Tuning a nanobody against a GIY-YIG nuclease

The starting design is a 123-residue nanobody modelled against a GIY-YIG nuclease family protein from the Bacteroidota/Chlorobiota group, possibly just one domain of it. Every structure and binding outcome here is a computed prediction, with no affinity measurement behind it.

Target: MNFVYVLKSQQDGKRYIGLTNNLEKRLRQHNSGKVKSTKNRRPFSLVYYEEFEDRSEAAQREKFFKTGKGREFLNNKLMVL

Starting nanobody: QVQLQESGGGLVQAGGSLRLSCTTSGLTRSFVAVSWFRQAPGEEREFVGAIRLIGGYTDYADSVKGRFTISRDNAKNTFYLQMNSLKTEDTAVYYCAALRAGSRGLPDPEYYWGQGTQVTVSS

Predicted structure:
Amino acid sequence: MNFVYVLKSQQDGKRYIGLTNNLEKRLRQHNSGKVKSTKNRRPFSLVYYEEFEDRSEAAQREKFFKTGKGREFLNNKLMVL
Amino acid sequence: QVQLQESGGGLVQAGGSLRLSCTTSGLTRSFVAVSWFRQAPGEEREFVGAIRLIGGYTDYADSVKGRFTISRDNAKNTFYLQMNSLKTEDTAVYYCAALRAGSRGLPDPEYYWGQGTQVTVSS
């Protein structure tokens, strides 16, 4: 199972978008400082994710969330997060 | 089929405290958060706070921050909203809601709502 996930930084309030096969492990990696790109923005909360059997579809969805239209989708669908 | 039922509402004097409960069933791994919302008569539904089901982080609206606390009792499948230092403007129907992640392909995230419980704060 592949997960496209959305984190929110508690330091800056901004999102981070990623892809993993294990949400709980990946969140711990981010919050323990093992991910260089997010180390200085900790802590993070997991605010949303989507499941995919097909990794190719998950990768396309990850790219979509990183676009302006993807950001509009997240803003409109997730109410107040 | 997820079900949520709020309880614990009532009448309380300003400055007082009240704890609401949200008893859940069917809260599968596809759910990402349990949230509290409130709605006063003639107003739109307002976000109060949320707890993330993975990681346990909480967020609160500015109007309640420092006064309200969300917690979870996994053994009872219950989420709590502890409301302290209540004000008359906190008077509303309080709802708990669960946010389901989207499904495969063309996912649409969806909120599932409880029936609500009335909180009335008198001066």

Numbering is sequential along each chain and follows no antibody scheme.

The nanobody sits across a target strand running from Phe44 to Phe52. In CDR1, Arg29 and Val32 meet target Tyr49. In CDR2, Arg52, Ile54 and Tyr57 cover the strand's first half and neighboring residues. In CDR3, Pro109 nestles among target Tyr48, Phe73, Lys77 and Leu78, while Arg104 and Asp108 form salt bridges with target Glu53 and Lys77. The binder's Phe37, Phe47 and Tyr111 hold the target's C-terminal tail at Met79 and Val80.

Each variant carries substitutions in the nanobody and is compared with the incumbent, the best design so far.

1. Problem: What do Arg29Tyr in CDR1 and Gly102Arg in CDR3 do together? Solution: Predicted binding is essentially unchanged, so the starting design stays. Position 29 loses its backbone hydrogen bond to target Tyr49. Arg102 trades glycine's hydrogen bond to target Tyr48 for contact with Glu50 and a backbone bond to Glu51. Binder Ile54 also leaves target Leu23 and Glu24, so gains and losses may cancel.

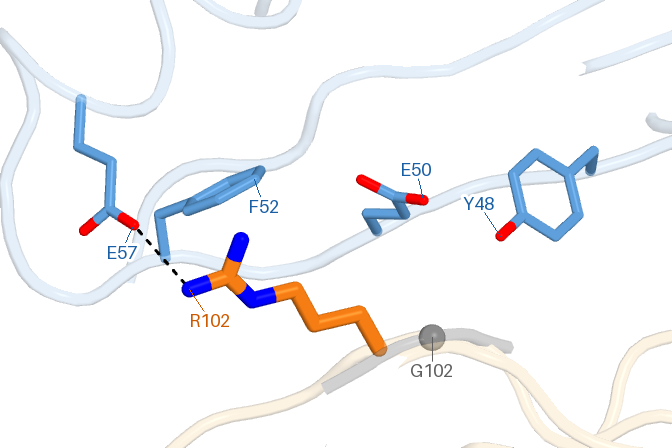
Gly102Arg near target Tyr48, Glu50, Phe52 and Glu57, with the old side chain gray, the new one orange and target residues blue. Here and below, any dashes link polar atoms that lie close in one sampled model; the description keeps to bonds found in a majority of the models.

2. Problem: How does Arg29Lys fare with Pro109Leu in CDR3? Solution: The pair is expected to reduce affinity. The variant cannot be placed reliably, so its contacts are unknown. Lysine keeps the charge at 29, while leucine gives up the rigid ring that sat against target Tyr48 and Phe73. Either could be responsible.

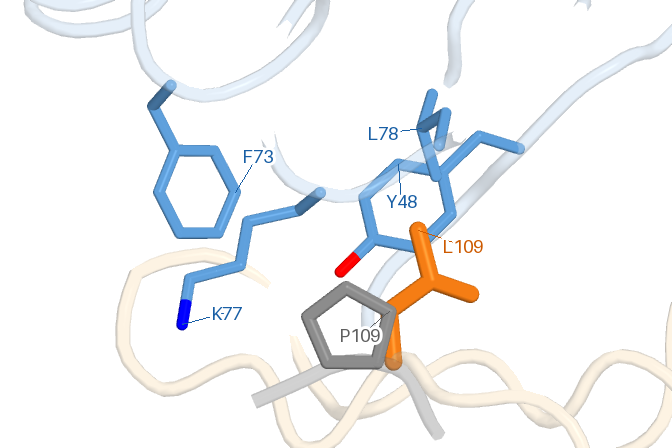
Pro109Leu laid onto the earlier pose, with target Tyr48, Phe73, Lys77 and Leu78.

3. Problem: What follows from Ile54Trp in CDR2 plus Pro109Trp? Solution: This variant underperforms in silico, and no dependable binding mode emerges. Ile54 lay between target Leu23, Glu24, Leu46 and Tyr49, and Pro109 was similarly surrounded. Tryptophan may be too bulky at one or both sites.

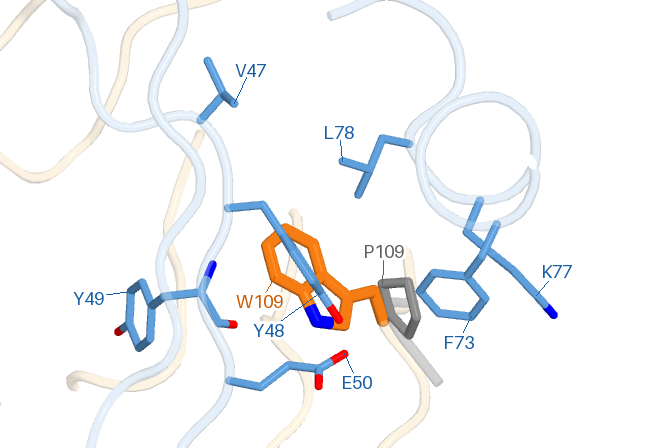
Pro109Trp superimposed on the earlier pose, among target residues including Tyr48, Phe73 and Lys77.

4. Problem: What is the effect of Ser103Tyr and Asp108Phe, both in CDR3? Solution: Computed affinity stays about level, and neither is kept. Tyr103 rests against target Glu51, which serine only grazed. Phe108 forfeits the salt bridge to target Lys77, but binder Asp59 gains one with target Lys8, and Gly102 bonds to the target's Tyr49 backbone. These additions may offset the loss.

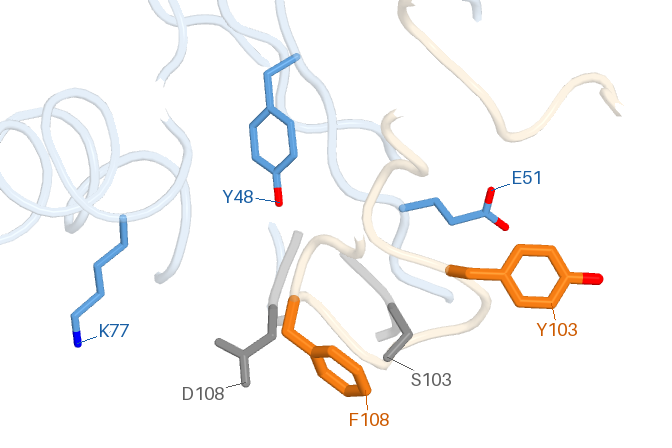
Asp108Phe and Ser103Tyr with target Tyr48, Glu51 and Lys77.

5. Problem: How does the design respond to Ile54Pro with Pro109Tyr? Solution: Predicted binding is weaker, and the docking is uncertain. Proline at 54 shortens a hydrophobic side chain and constrains the CDR2 backbone, while tyrosine at 109 brings a large ring to the patch beside target Phe73. The two effects cannot be separated.

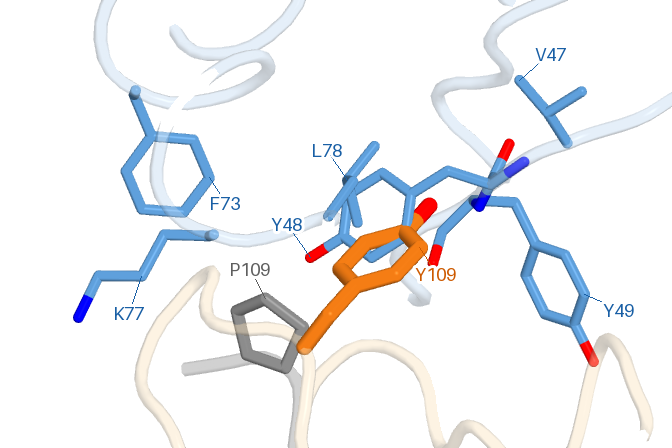
Pro109Tyr placed on the earlier pose, near target Tyr48, Phe73, Lys77 and Leu78.

6. Problem: What about Val32Trp in CDR1 alongside Ile54Leu? Solution: The combination is computed to be unfavorable, with no trustworthy complex to inspect. Both original residues touched target Tyr49. Crowding by tryptophan is plausible, though leucine's different branching could also matter.

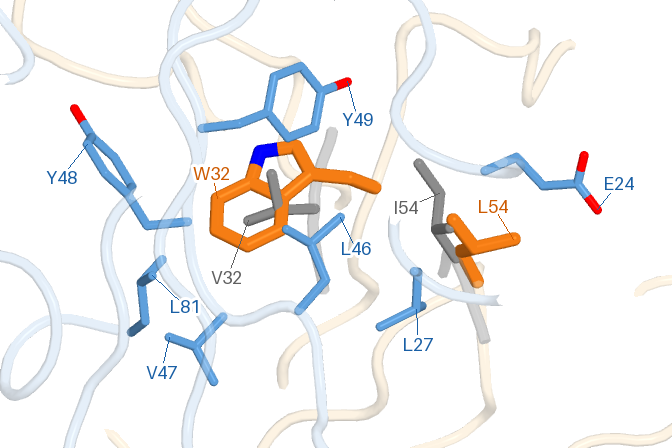
Ile54Leu and Val32Trp with target residues including Glu24, Leu46 and Tyr49.

7. Problem: What happens when Arg52Tyr in CDR2 accompanies Gly102Arg? Solution: The pair is expected to enhance affinity greatly and becomes the incumbent. Arg52 lay against target Leu46 and Val47, whereas Tyr52 contacts Ser45, Val47 and Leu81, a largely nonpolar surface that plausibly suits an aromatic ring better than a charge. Arg102 lies along target Glu50, although close to the like-charged Arg61, and binder Asp59 pairs with target Lys8. The earlier neutral result with Gly102Arg hints that Tyr52 matters, but neither substitution is tested alone.

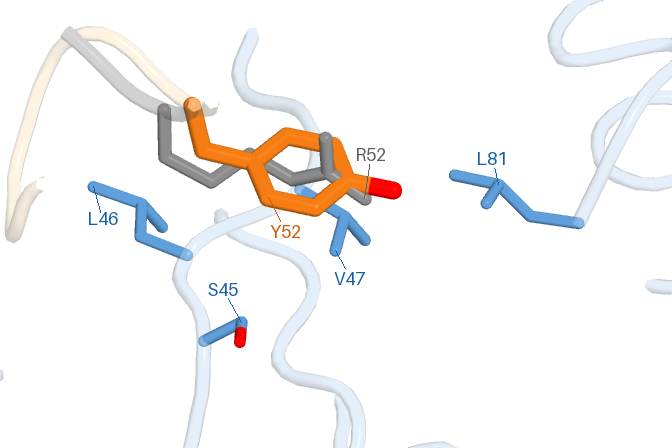
Arg52Tyr with target Ser45, Leu46, Val47 and Leu81.

8. Problem: How do Tyr57Val in CDR2 and Leu99Ile in CDR3 compare with the incumbent? Solution: They are predicted to impair binding severely, leaving the orientation unresolved. Tyr57 covered target Gln10, Pro43, Phe44 and Ser45, while Leu99 only brushed Leu78. Both replacements branch next to the backbone, which might disturb their loops, but the cause is unclear.

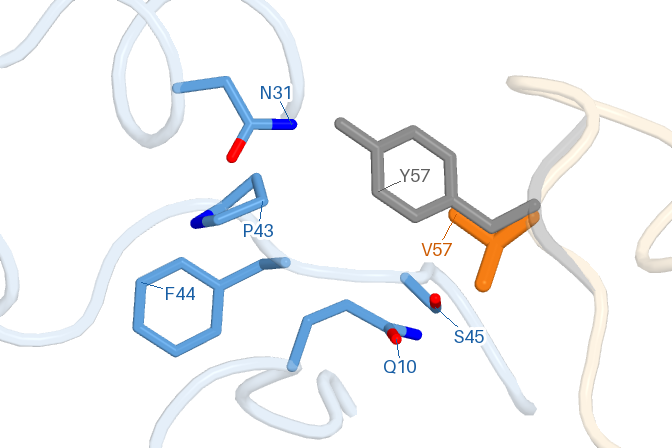
Tyr57Val overlaid on the earlier pose, with target Gln10, Asn31, Pro43, Phe44 and Ser45.

9. Problem: Where do Arg102Ile and Pro109Ala take the design? Solution: Predicted binding is much weaker, and no convincing placement is found. Isoleucine removes the positive charge near target Arg61, but also the one beside Glu50. Alanine offers less surface to target Tyr48, Phe73 and Lys77 and frees the backbone. Either loss could contribute.

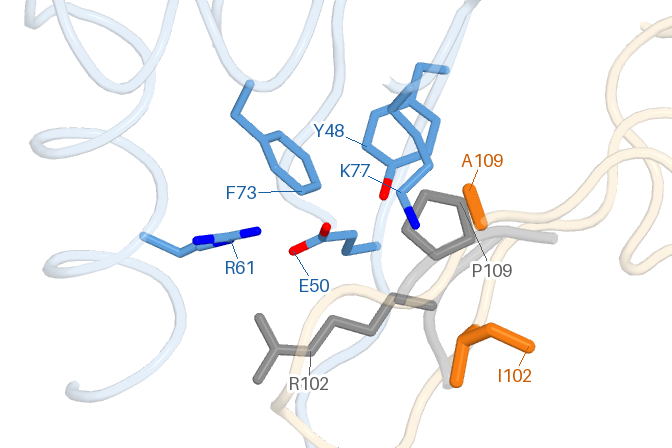
Arg102Ile and Pro109Ala with target Tyr48, Glu50, Arg61, Phe73 and Lys77.

10. Problem: What does Pro109His do alone? Solution: It underperforms in silico. Histidine makes no lasting contact where proline met target Tyr48, Phe73 and Lys77. The nanobody shifts, picking up contacts elsewhere while its Tyr52 leaves target Ser45. This isolated substitution suggests that proline's compact, rigid ring helps seat CDR3, consistent with every earlier replacement there.

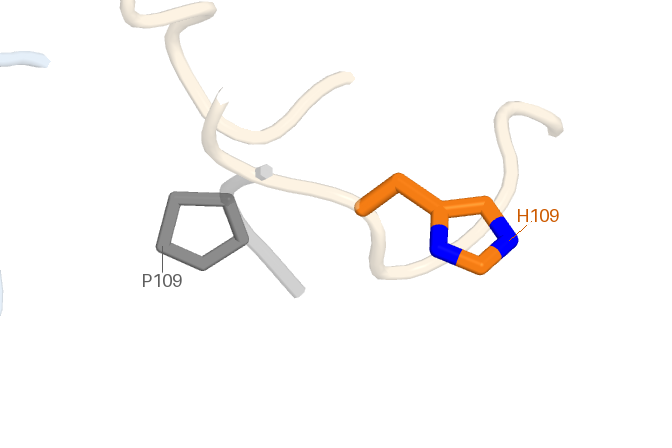
Pro109His with the old binder laid onto the new pose, and no target residue close enough to be drawn.

11. Problem: What comes of lengthening an acidic side chain with Asp108Glu? Solution: The substitution is expected to reduce affinity. Glu108 does not keep the salt bridge to target Lys77. Binder Phe37 and Tyr111 also release target Met79, although Phe47 picks it up. Since the Asp108Phe variant lost the same bridge and held level, the cost may depend on these wider rearrangements and on whether other gains compensate.

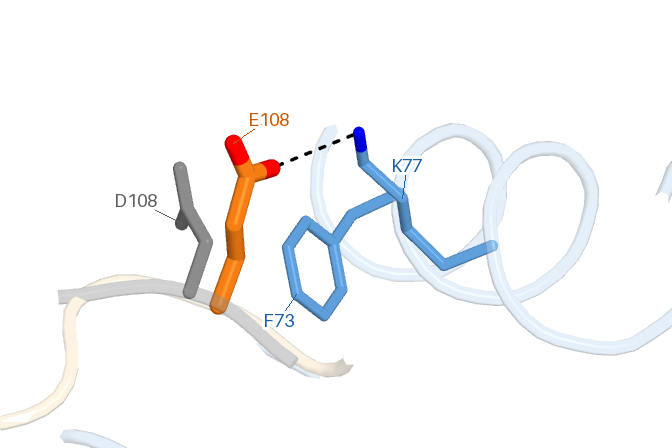
Asp108Glu beside target Phe73 and Lys77.

12. Problem: How do the CDR3 substitutions Ala101Leu and Tyr111Arg perform? Solution: They are computed to be strongly unfavorable, and the model settles on no credible arrangement. Ala101 sat against target Tyr48, where leucine may not fit. Tyr111 leaned on target Met79 and hydrogen-bonded to the Leu78 backbone, a role a flexible, charged arginine may fill poorly.

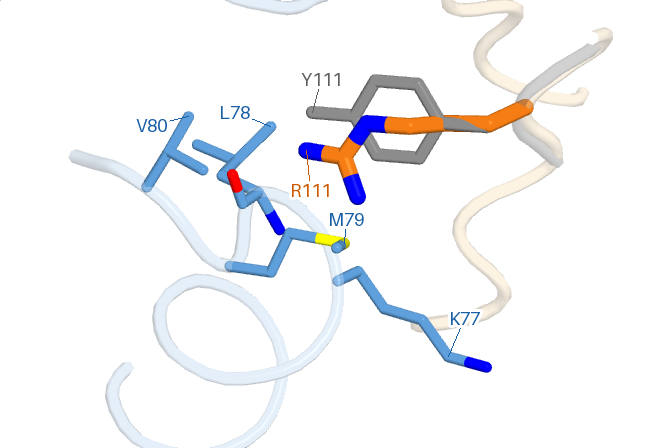
Tyr111Arg mapped onto the earlier pose, with target Lys77, Leu78, Met79 and Val80.

13. Problem: What difference does Ala101Ser make? Solution: It is predicted to improve binding and joins the incumbent. Serine keeps alanine's contact with target Tyr48 and adds a hydrogen bond to the backbone of Tyr49. A small hydroxyl group seems well suited here, satisfying a polar group on the strand while adding little bulk.

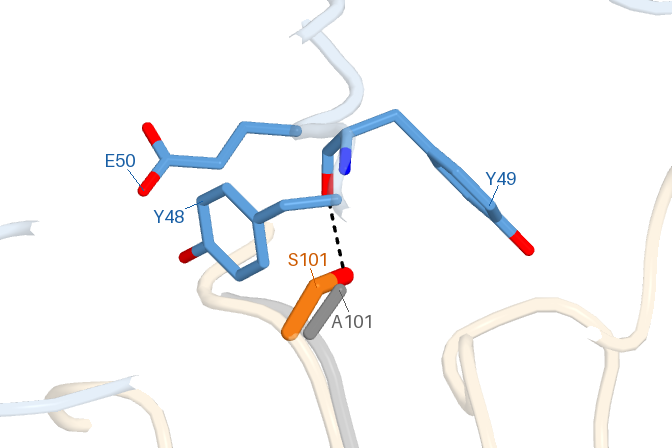
Ala101Ser with target Tyr48, Tyr49 and Glu50.

14. Problem: How does Leu99Met play out? Solution: Predicted binding is far weaker. Like leucine, methionine only skims target Tyr48, Lys77 and Leu78, so direct contacts explain little. Elsewhere, binder Arg29 loses a salt bridge to target Glu24, Tyr52 leaves Leu46, and Ile54 leaves Leu23. Leu99 may help shape the binding surface, which would also fit the variant containing Leu99Ile.

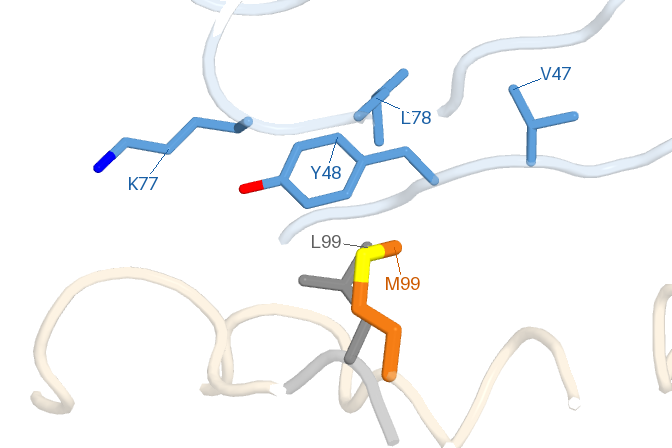
Leu99Met near target Val47, Tyr48, Lys77 and Leu78.

15. Problem: What results from Tyr57Asn together with Gly105Thr in CDR3? Solution: The variant outperforms the incumbent in silico, and both substitutions carry forward. Asn57 keeps contact with target Ser45 but gives up Pro43 and tyrosine's hydrogen bond to Asn31. Position 105 has no persistent target contact before or after. Framework Trp113 reaches target Met79, while binder Arg104 loses its salt bridge to Glu53. These contacts do not explain the gain, and neither substitution can take sole credit.

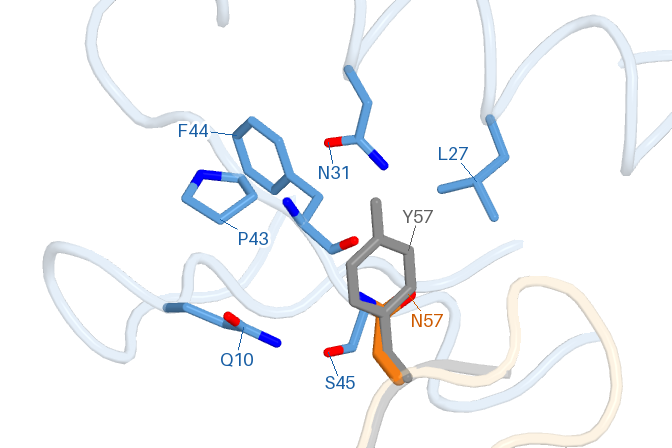
Tyr57Asn with target residues including Asn31, Pro43, Phe44 and Ser45.

16. Problem: What does Ile54Trp do on its own? Solution: It is expected to reduce affinity sharply. Tryptophan touches the same target residues as isoleucine: Leu23, Glu24, Leu46 and Tyr49. Despite some new contacts nearby, binder Phe31 loses its backbone hydrogen bond to target Tyr49, Tyr52 leaves Leu46, and Ser101 leaves Tyr48. The site appears sensitive to shape, with the larger ring perhaps unsettling its neighbors.

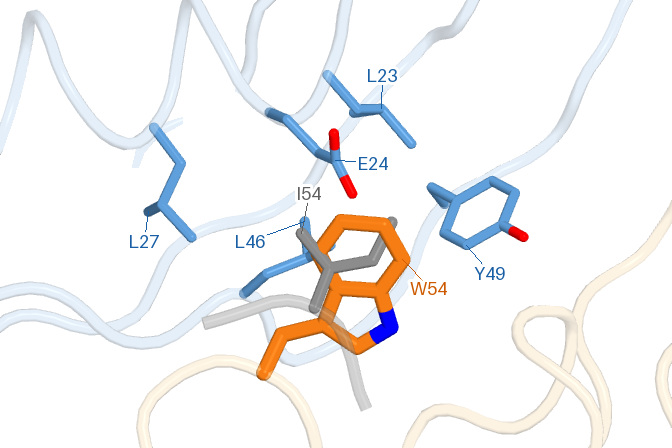
Ile54Trp among target Leu23, Glu24, Leu27, Leu46 and Tyr49.

17. Problem: How does Tyr52Pro affect the design? Solution: It is predicted to impair binding heavily. Tyrosine spanned target Ser45, Leu46 and Val47, whereas proline hardly reaches Leu46. Binder Asn57 leaves target Ser45, and Phe31 and Ser101 lose their hydrogen bonds to Tyr49. Proline probably removes useful packing and may also distort CDR2.

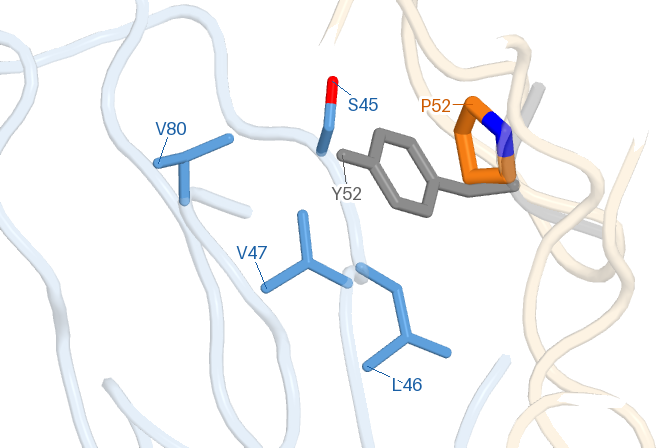
Tyr52Pro with target Ser45, Leu46, Val47 and Val80.

The best design overall is variant 15, carrying Arg52Tyr, Tyr57Asn, Ala101Ser, Gly102Arg and Gly105Thr. Its predicted binding is far stronger than the starting design's, and its interface is modelled with confidence.

Final nanobody: QVQLQESGGGLVQAGGSLRLSCTTSGLTRSFVAVSWFRQAPGEEREFVGAIYLIGGNTDYADSVKGRFTISRDNAKNTFYLQMNSLKTEDTAVYYCAALRSRSRTLPDPEYYWGQGTQVTVSS

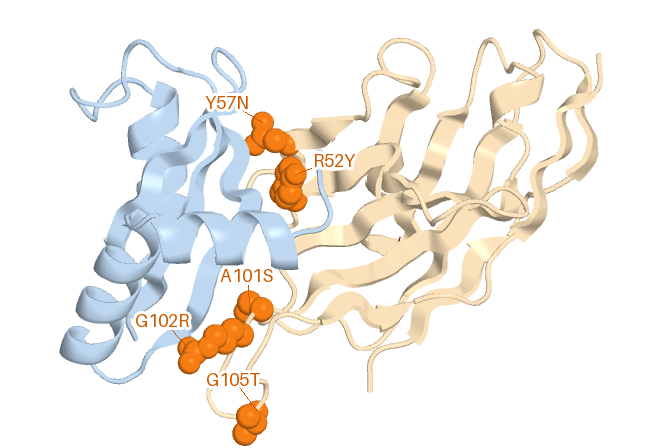
The final complex, with the target pale blue, the binder pale orange and side chains that differ from the start shown as orange spheres.

What does this target want from a binder? The predictions favor close, well-fitted coverage of its strand from Ser45 to Glu50. On the nanobody, that means an aromatic tyrosine at 52 over target Ser45 to Val47, a moderately sized isoleucine at 54 between the strand and the Leu23 helix, and a small hydrogen-bonding serine at 101. Target Tyr49 is a hub, hydrogen-bonding with binder Ser101 and the backbones of Arg29 and Phe31.

The favored design also keeps Pro109 against target Tyr48, Phe73 and Lys77, retains Leu99, and surrounds the tail from Met79 to Leu81 with the aromatic Phe37, Phe47, Tyr111 and Trp113. Complementary charges complete the interface: binder Asp59 with target Lys8, Arg102 with Glu50, and Asp108 with Lys77. Asn57 and Thr105 are supported only as a pair.

The predictions argue against proline at 52, tryptophan at 54, methionine at 99, glutamate at 108 and replacing Pro109. They also advise caution with bulk at 32 and 101 or charge at 111, though those substitutions were only tried in combination.